# Tuning a minibinder against a Microbacteriaceae metallopeptidase family protein

The target was a metallopeptidase family protein from Microbacteriaceae.

Target sequence: MNTRRDLFEATVRASADYLVDLWPHELASLTIDVLPMPDQPEQVEGVARWRVVPSRMRVVLFRIPIERMSRLHRDDDWHRRLMVESCVFRAVGELIGKDPWELAPDRFRHG

Starting binder: VSERVELTPEQKARLSAVLAVMKRDDPDGEDARLTREWIEEMAGKGARALEAALRYLEEDVLLSEELARNQ

All structures and outcomes here were computational predictions, not measurements.

## 1. p.Glu30Asp + p.Val61Ile

In the starting binder, Glu30 on helix 2 formed a salt bridge with target Arg5, and Val61 on helix 3 grazed target Arg68. The variant ranked better and became the baseline.

The shorter Asp30 held no steady contact, and Ile61 remained peripheral. However, binder Asp25 and Asp26 gained salt bridges to target Arg68 and Arg4, respectively. The benefit may have been indirect, and neither change could be credited alone.

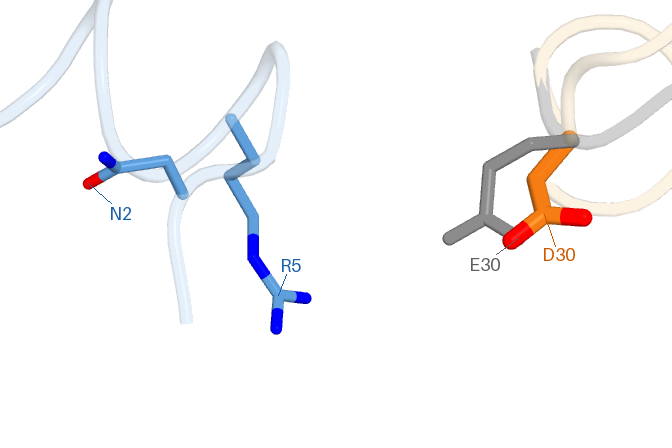
The p.Glu30Asp change, with the old side chain gray, the new one orange, and target Asn2 and Arg5 blue. In every panel, a dashed line is a polar contact in that particular model; only those that persist from model to model count as bonds in the text.

## 2. p.Met22Gln + p.Asp25Thr

On binder helix 1, Met22 brushed target Met37, Ile64 and Arg68, while Asp25 paired with that arginine. The modelled interface deteriorated.

Gln22 made only faint contacts, and Thr25 just reached target Arg71. Neutral threonine cannot replace a charge pair, which probably contributed.

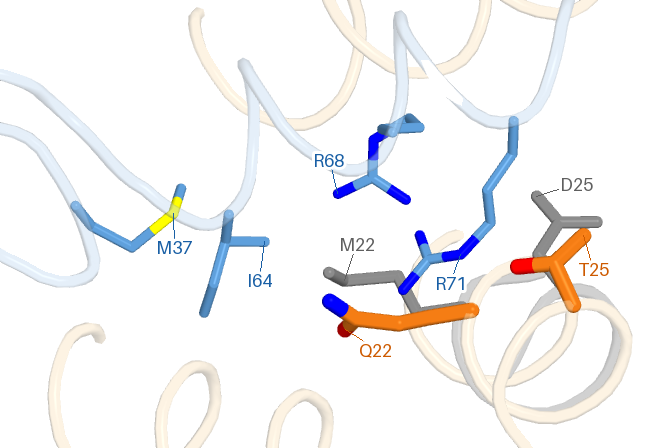
The p.Met22Gln + p.Asp25Thr changes beside target Met37, Ile64, Arg68 and Arg71.

## 3. p.Trp38Tyr + p.Ser64Glu

Binder Trp38 lay against target Met37, Pro38 and Pro41 and hydrogen-bonded to the Pro38 backbone. Binder Ser64 skimmed target Arg68 and Leu72. Predicted binding was essentially unchanged, so the baseline stayed.

The smaller Tyr38 kept all but the Pro41 contact. Glu64 gained a salt bridge to target Arg49, a hydrogen bond to His73 and packing against Met69 and Leu72. The changes may have been neutral or may have offset each other.

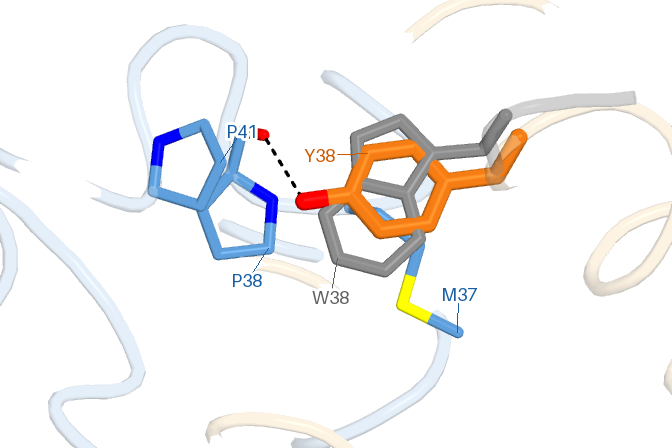
The p.Trp38Tyr change with target Met37, Pro38 and Pro41.

## 4. p.Met22Gln + p.Asp30Glu

Binder Met22 lightly touched target Met37, Ile64 and Arg68, and binder Asp30 had no stable partner. This variant was a far poorer predicted binder.

Gln22 remained marginal, Glu30 hydrogen-bonded to target Asn2, and binder Leu34 came off target Ile64. These modest differences did not explain so large a drop.

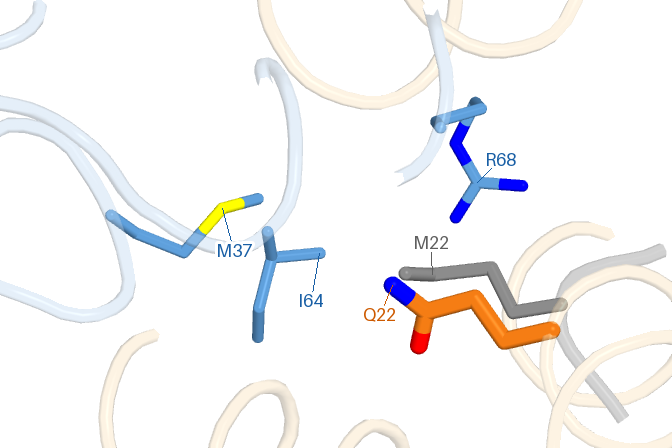
The p.Met22Gln change near target Met37, Ile64 and Arg68.

## 5. p.Asp25Thr + p.Trp38Tyr

Binder Asp25 paired with target Arg68, and Trp38 covered target Met37, Pro38 and Pro41. Replacing both was expected to reduce affinity sharply.

Thr25 lost the salt bridge, and Tyr38 lost the Pro41 contact. Since tyrosine had been tolerated in variant 3, the missing charge was the likelier cause.

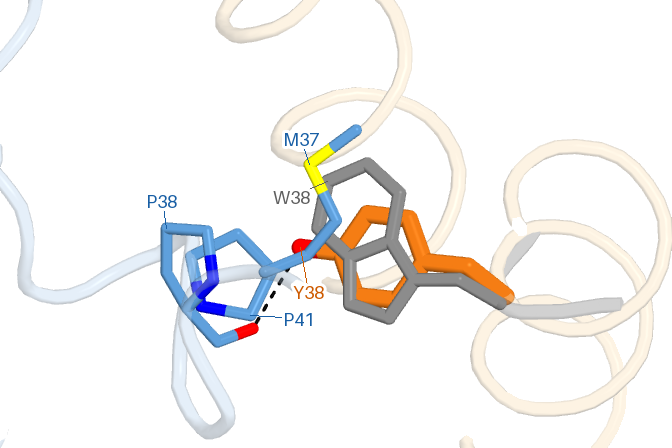
The p.Trp38Tyr change against target Met37, Pro38 and Pro41.

## 6. p.Lys45Tyr + p.Leu57Phe

Binder Lys45 donated a hydrogen bond to the backbone of target Asp39, and Leu57 rested on target Met37. The pair ranked far worse.

Tyr45 traded that bond for contact with target Pro41, while Phe57 also reached target Ile64 and Arg68. The binder shifted, pulling its Trp38 and Ala52 off target Pro41. The added bulk probably disturbed the fit.

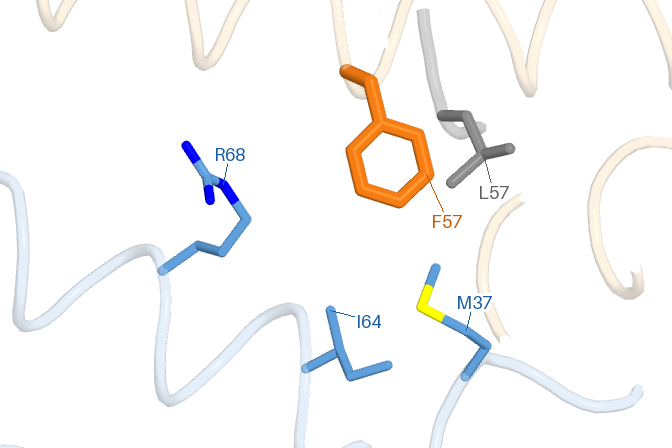
The p.Leu57Phe change with target Met37, Ile64 and Arg68.

## 7. p.Ala52Ile + p.Tyr56Gln

On binder helix 3, Ala52 sat against target Pro41 and Glu42. Tyr56 nestled among target Pro38, Val44, Val47 and Pro65 and hydrogen-bonded to the Ala48 backbone. The modelled interface deteriorated severely.

The binder moved, leaving Ile52 without a steady partner and Gln56 touching only target Gly46 and Val47. Glutamine likely could not replace the ring's broad nonpolar face, and isoleucine may have been too large.

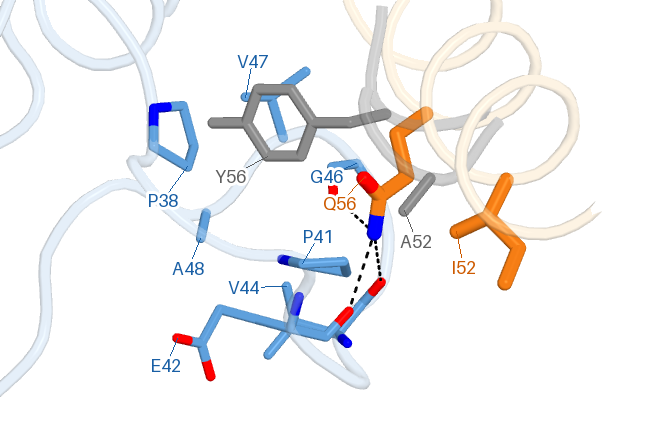
The p.Ala52Ile + p.Tyr56Gln changes with target Pro38, Pro41, Glu42, Val44, Gly46, Val47 and Ala48.

## 8. p.Leu57Tyr + p.Gln71Phe

Binder Leu57 contacted target Met37, and the terminal Gln71 grazed target Leu72. These changes were predicted to diminish binding greatly.

Tyr57 still met Met37, while Phe71 found no lasting contact. The contacts gave no clear explanation, although this result and variant 6 both suggested that position 57 accommodated rings poorly.

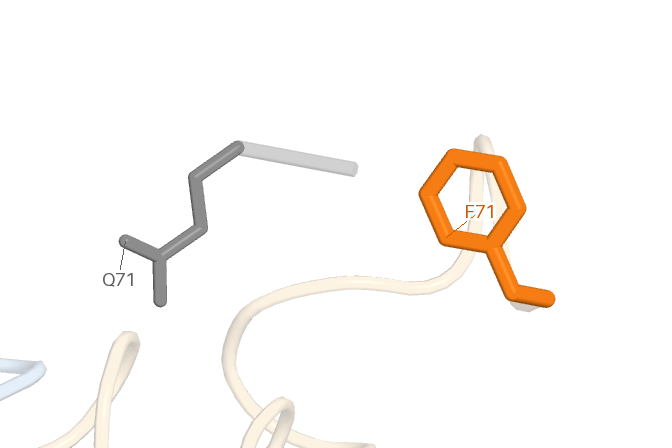
The p.Gln71Phe change, with the old binder overlaid on the new pose and no target residue near enough to draw.

## 9. p.Asp26Leu + p.Arg48Leu

Asp26, in a binder loop, formed a salt bridge with target Arg4, and binder Arg48 leaned on target Glu42. The variant ranked worse.

Leu26 touched target Arg71 instead, Leu48 hardly reached Glu42, and binder Asp31 also lost its bridge to target Arg4. Leucines probably suited these charged surroundings less well.

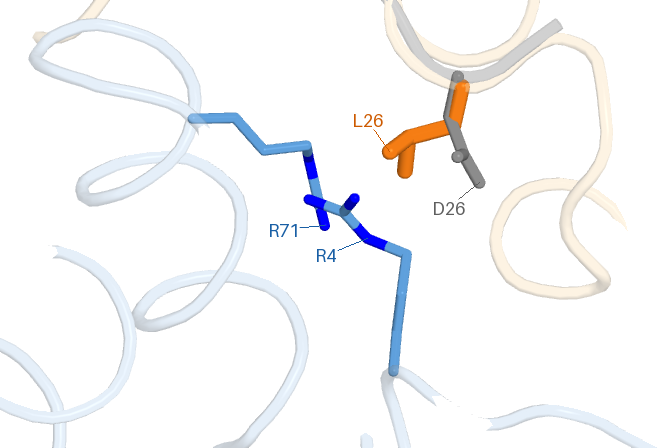
The p.Asp26Leu change with target Arg4 and Arg71.

## 10. p.Ala49Gly + p.Ser64Glu

Binder Ala49 skimmed target Pro41 and Glu42, as Ser64 did target Arg68 and Leu72. The result was a poorer predicted binder.

Glu64 paired with target Arg68, but binder Lys45 lost its backbone hydrogen bond and Leu34 its packing. Flexible glycine may have loosened helix 3.

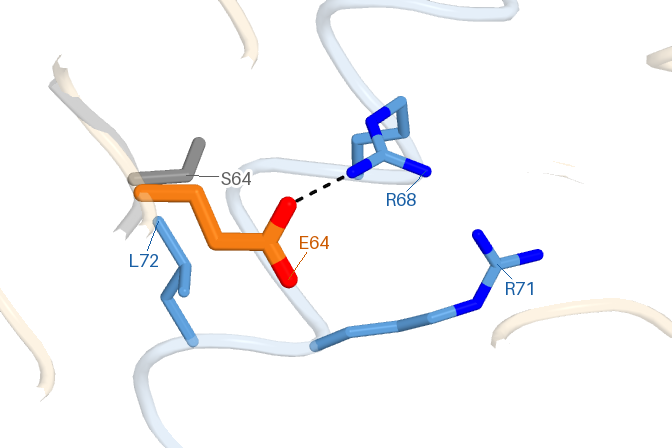
The p.Ser64Glu change beside target Arg68, Arg71 and Leu72.

## 11. p.Tyr56Pro + p.Ile61Trp

Binder Tyr56 occupied the target's proline and valine patch, while Ile61 only brushed target Arg68. This combination ranked far worse.

The pose changed, Pro56 retained only target Val47, and Trp61 stayed peripheral. Proline removed the ring and its hydroxyl and may have distorted the helix. As in variant 7, losing the tyrosine seemed costly.

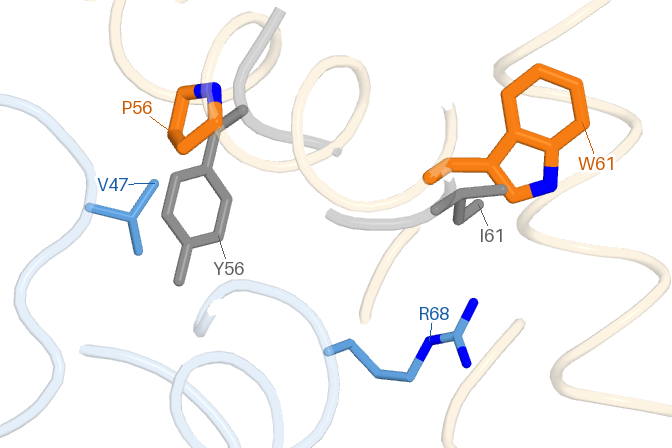
The p.Tyr56Pro + p.Ile61Trp changes with target Val47 and Arg68, the old binder overlaid on the new pose.

## 12. p.Ser64Glu + p.Ala68Val

Binder Ser64 and Ala68 both grazed target Leu72, and the serine also brushed target Arg68. The changes were expected to reduce affinity.

Both new side chains packed against Leu72, but Glu64 made no salt bridge and binder Leu34 left target Ile64. Extra packing near the helix end apparently offered little.

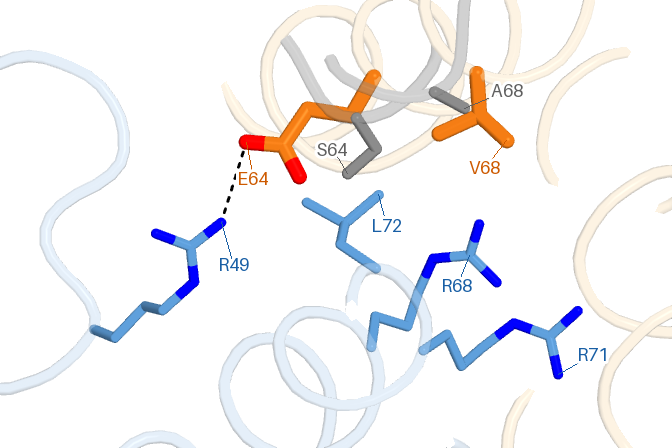
The p.Ser64Glu + p.Ala68Val changes near target Arg49, Arg68, Arg71 and Leu72.

## 13. p.Asp31Leu + p.Ile61Phe

Binder Asp31 bridged to target Arg4 and touched Ile64, though it lay near the like-charged target Glu67. Binder Ile61 just reached target Arg68. The modelled interface deteriorated markedly.

Leu31 kept the Ile64 contact and Phe61 settled against Arg68, but target Arg4 lost its bridges to binder positions 26 and 31. That loss probably outweighed any relief from repulsion.

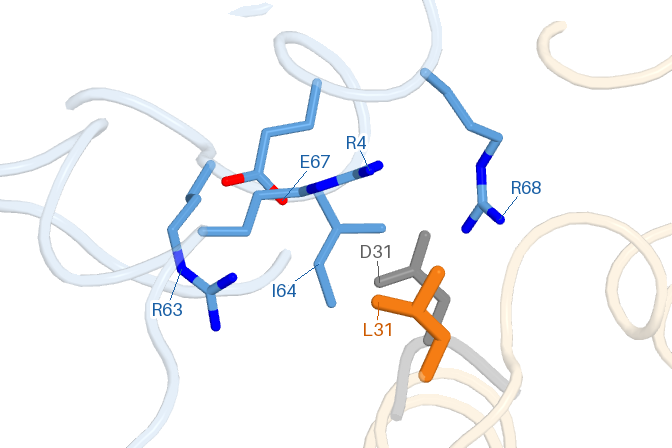
The p.Asp31Leu change among target Arg4, Arg63, Ile64, Glu67 and Arg68.

## 14. p.Leu34Glu + p.Trp38Tyr

On binder helix 2, Leu34 touched target Ile64, and Trp38 covered target Met37, Pro38 and Pro41. The modelled interface improved, and both changes entered the baseline.

Glu34 still packed against Ile64 and added salt bridges to target Arg5 and Arg63. Tyr38 lost Pro41 but kept the backbone hydrogen bond. Elsewhere, binder Met22 settled onto target Arg68, and Asp30 bonded to target Asn2. Glutamate, combining a nonpolar stem with a charged tip, was the likelier contributor, since neither earlier Tyr38 variant had ranked better.

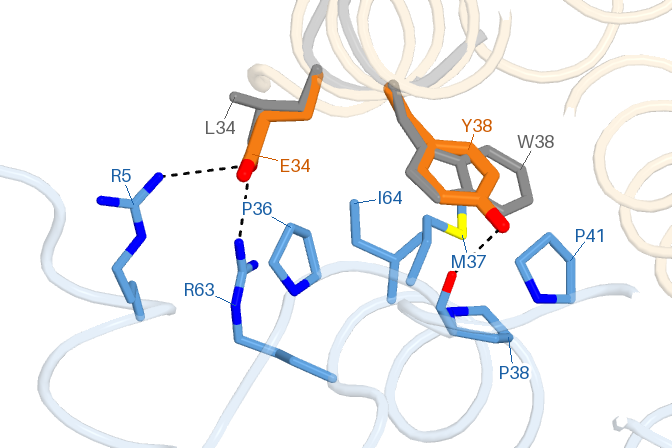
The p.Leu34Glu + p.Trp38Tyr changes with target Arg5, Met37, Pro38, Pro41, Arg63 and Ile64.

## 15. p.Met22Gln + p.Asp25Thr

In the new baseline, both binder residues engaged target Arg68, Met22 by packing and Asp25 by charge. The pair was predicted to diminish binding substantially.

Gln22 and Thr25 only brushed that arginine. Binder Asp31 picked up a bridge to it, apparently too little to replace both interactions.

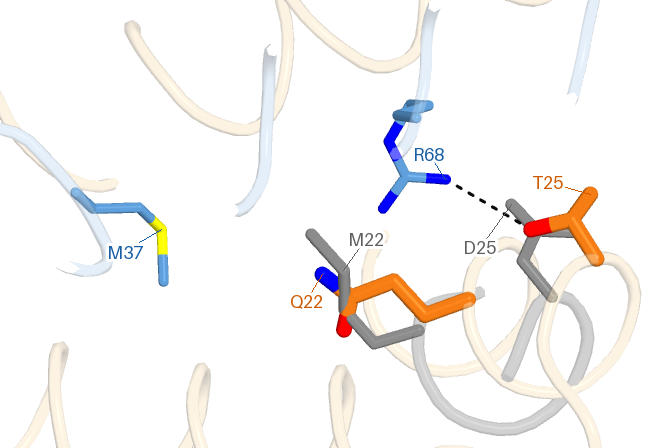
The p.Met22Gln + p.Asp25Thr changes beside target Met37 and Arg68.

## 16. p.Met22Gln + p.Asp60Asn

Binder Met22 lay against target Arg68, which also formed a salt bridge with binder Asp60. The variant ranked worse.

Gln22 merely grazed target Met37, and neutral Asn60 touched target Pro65. Binder Leu67 and Gln71 also let go of target Leu72. A looser hold on Arg68 was a plausible cause.

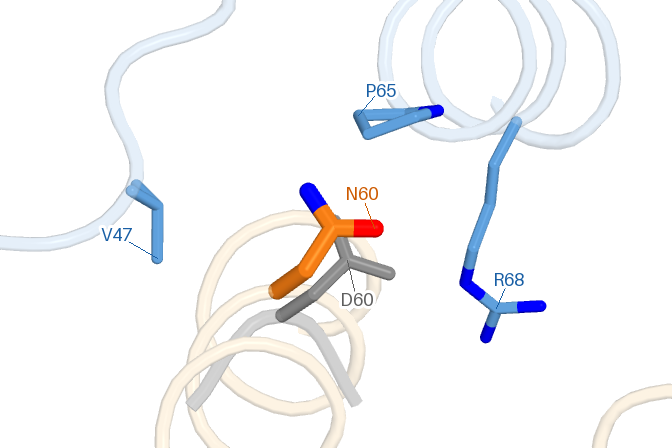
The p.Asp60Asn change with target Val47, Pro65 and Arg68.

## 17. p.Met22Gln + p.Lys45Arg

Binder Met22 contacted target Arg68, and Lys45 bonded to the backbone of target Asp39. A poorer predicted binder resulted.

Arg45 preserved that bond, but Gln22 left Arg68, binder Asp60 lost its bridge there, and binder Arg24 brought a like charge close. Suspicion fell on p.Met22Gln, although it was never tested alone.

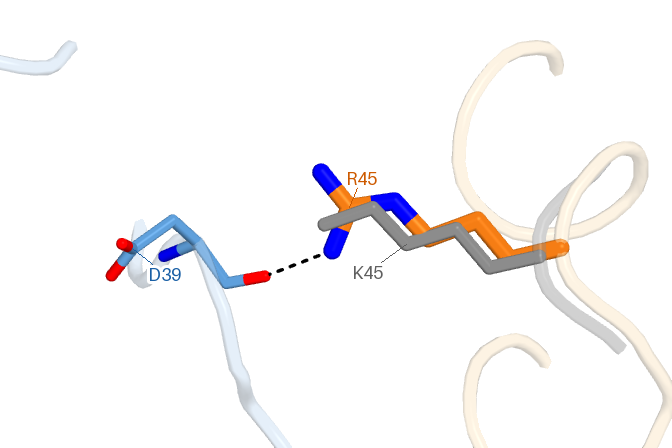
The p.Lys45Arg change next to target Asp39.

## 18. p.Asp25Phe + p.Leu67Val

Binder Asp25 paired with target Arg68, and Leu67 rested on target Leu72. The changes were expected to reduce affinity considerably.

Phe25 reached target Leu72, while Val67 touched target Met69 and Leu72. Binder Asp30 and Gln71 lost their hydrogen bonds. Nonpolar contact seemed a poor substitute for the charge at position 25.

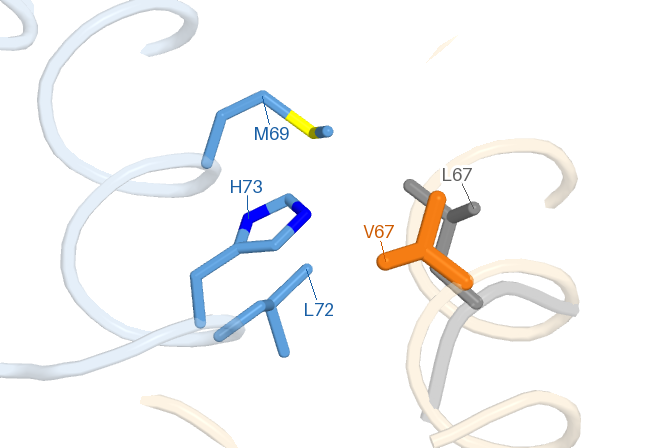
The p.Leu67Val change near target Met69, Leu72 and His73.

## 19. p.Asp31Gln + p.Asp60Tyr

Binder Asp31 bridged to target Arg4 and Arg71, and Asp60 to target Arg68. This variant ranked far worse.

Gln31 hydrogen-bonded to target Glu67 and Arg68, and Tyr60 to target Arg49 and the Pro65 backbone. Binder Asp25 lost its salt bridge too. The new neutral bonds probably could not compensate for the lost charge pairs.

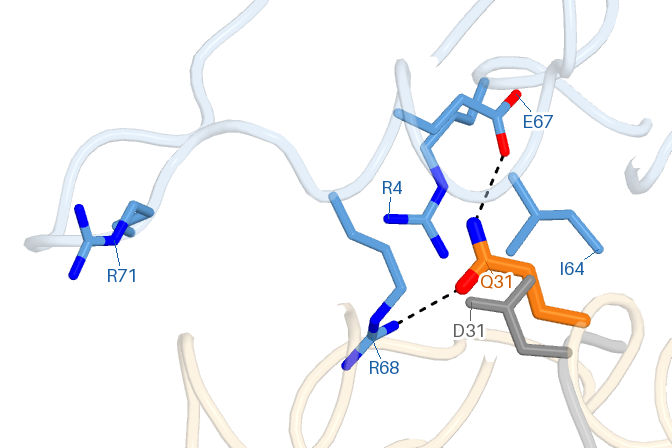
The p.Asp31Gln change among target Arg4, Ile64, Glu67, Arg68 and Arg71.

## The resulting design and what the predictions favored

Variant 14 was the best overall, carrying p.Glu30Asp + p.Leu34Glu + p.Trp38Tyr + p.Val61Ile. It ranked better than the start, and its interface was predicted with confidence.

Final binder: VSERVELTPEQKARLSAVLAVMKRDDPDGDDARETREYIEEMAGKGARALEAALRYLEEDILLSEELARNQ

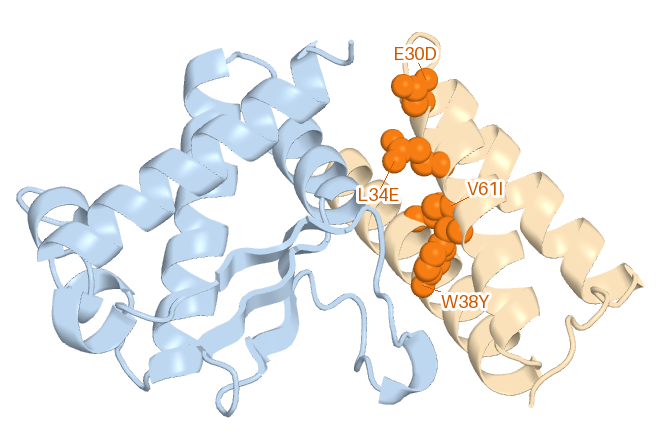
The final complex, with the target pale blue, the binder pale orange and side chains differing from the start as orange spheres.

The predictions favored acidic binder residues facing the target's arginines: Asp25 and Asp60 for Arg68, Asp26 for Arg4, Asp31 for Arg4 and Arg71, and Glu34 for Arg5 and Arg63. Binder Met22 added nonpolar packing against target Arg68.

Along the target loop from Met37 to Ala48, they favored binder Tyr56 and either tyrosine or tryptophan at position 38, rings that both packed and bonded to the backbone. Binder Lys45 supplied another backbone bond, with small Ala52 and aliphatic Leu57 completing the fit.

Because changes came in pairs, these individual preferences remained inferences. The predictions argued against neutralizing those acids, putting glutamine at binder position 22, replacing Tyr56, or adding bulk at positions 52 and 57, even when the variant gained contacts elsewhere.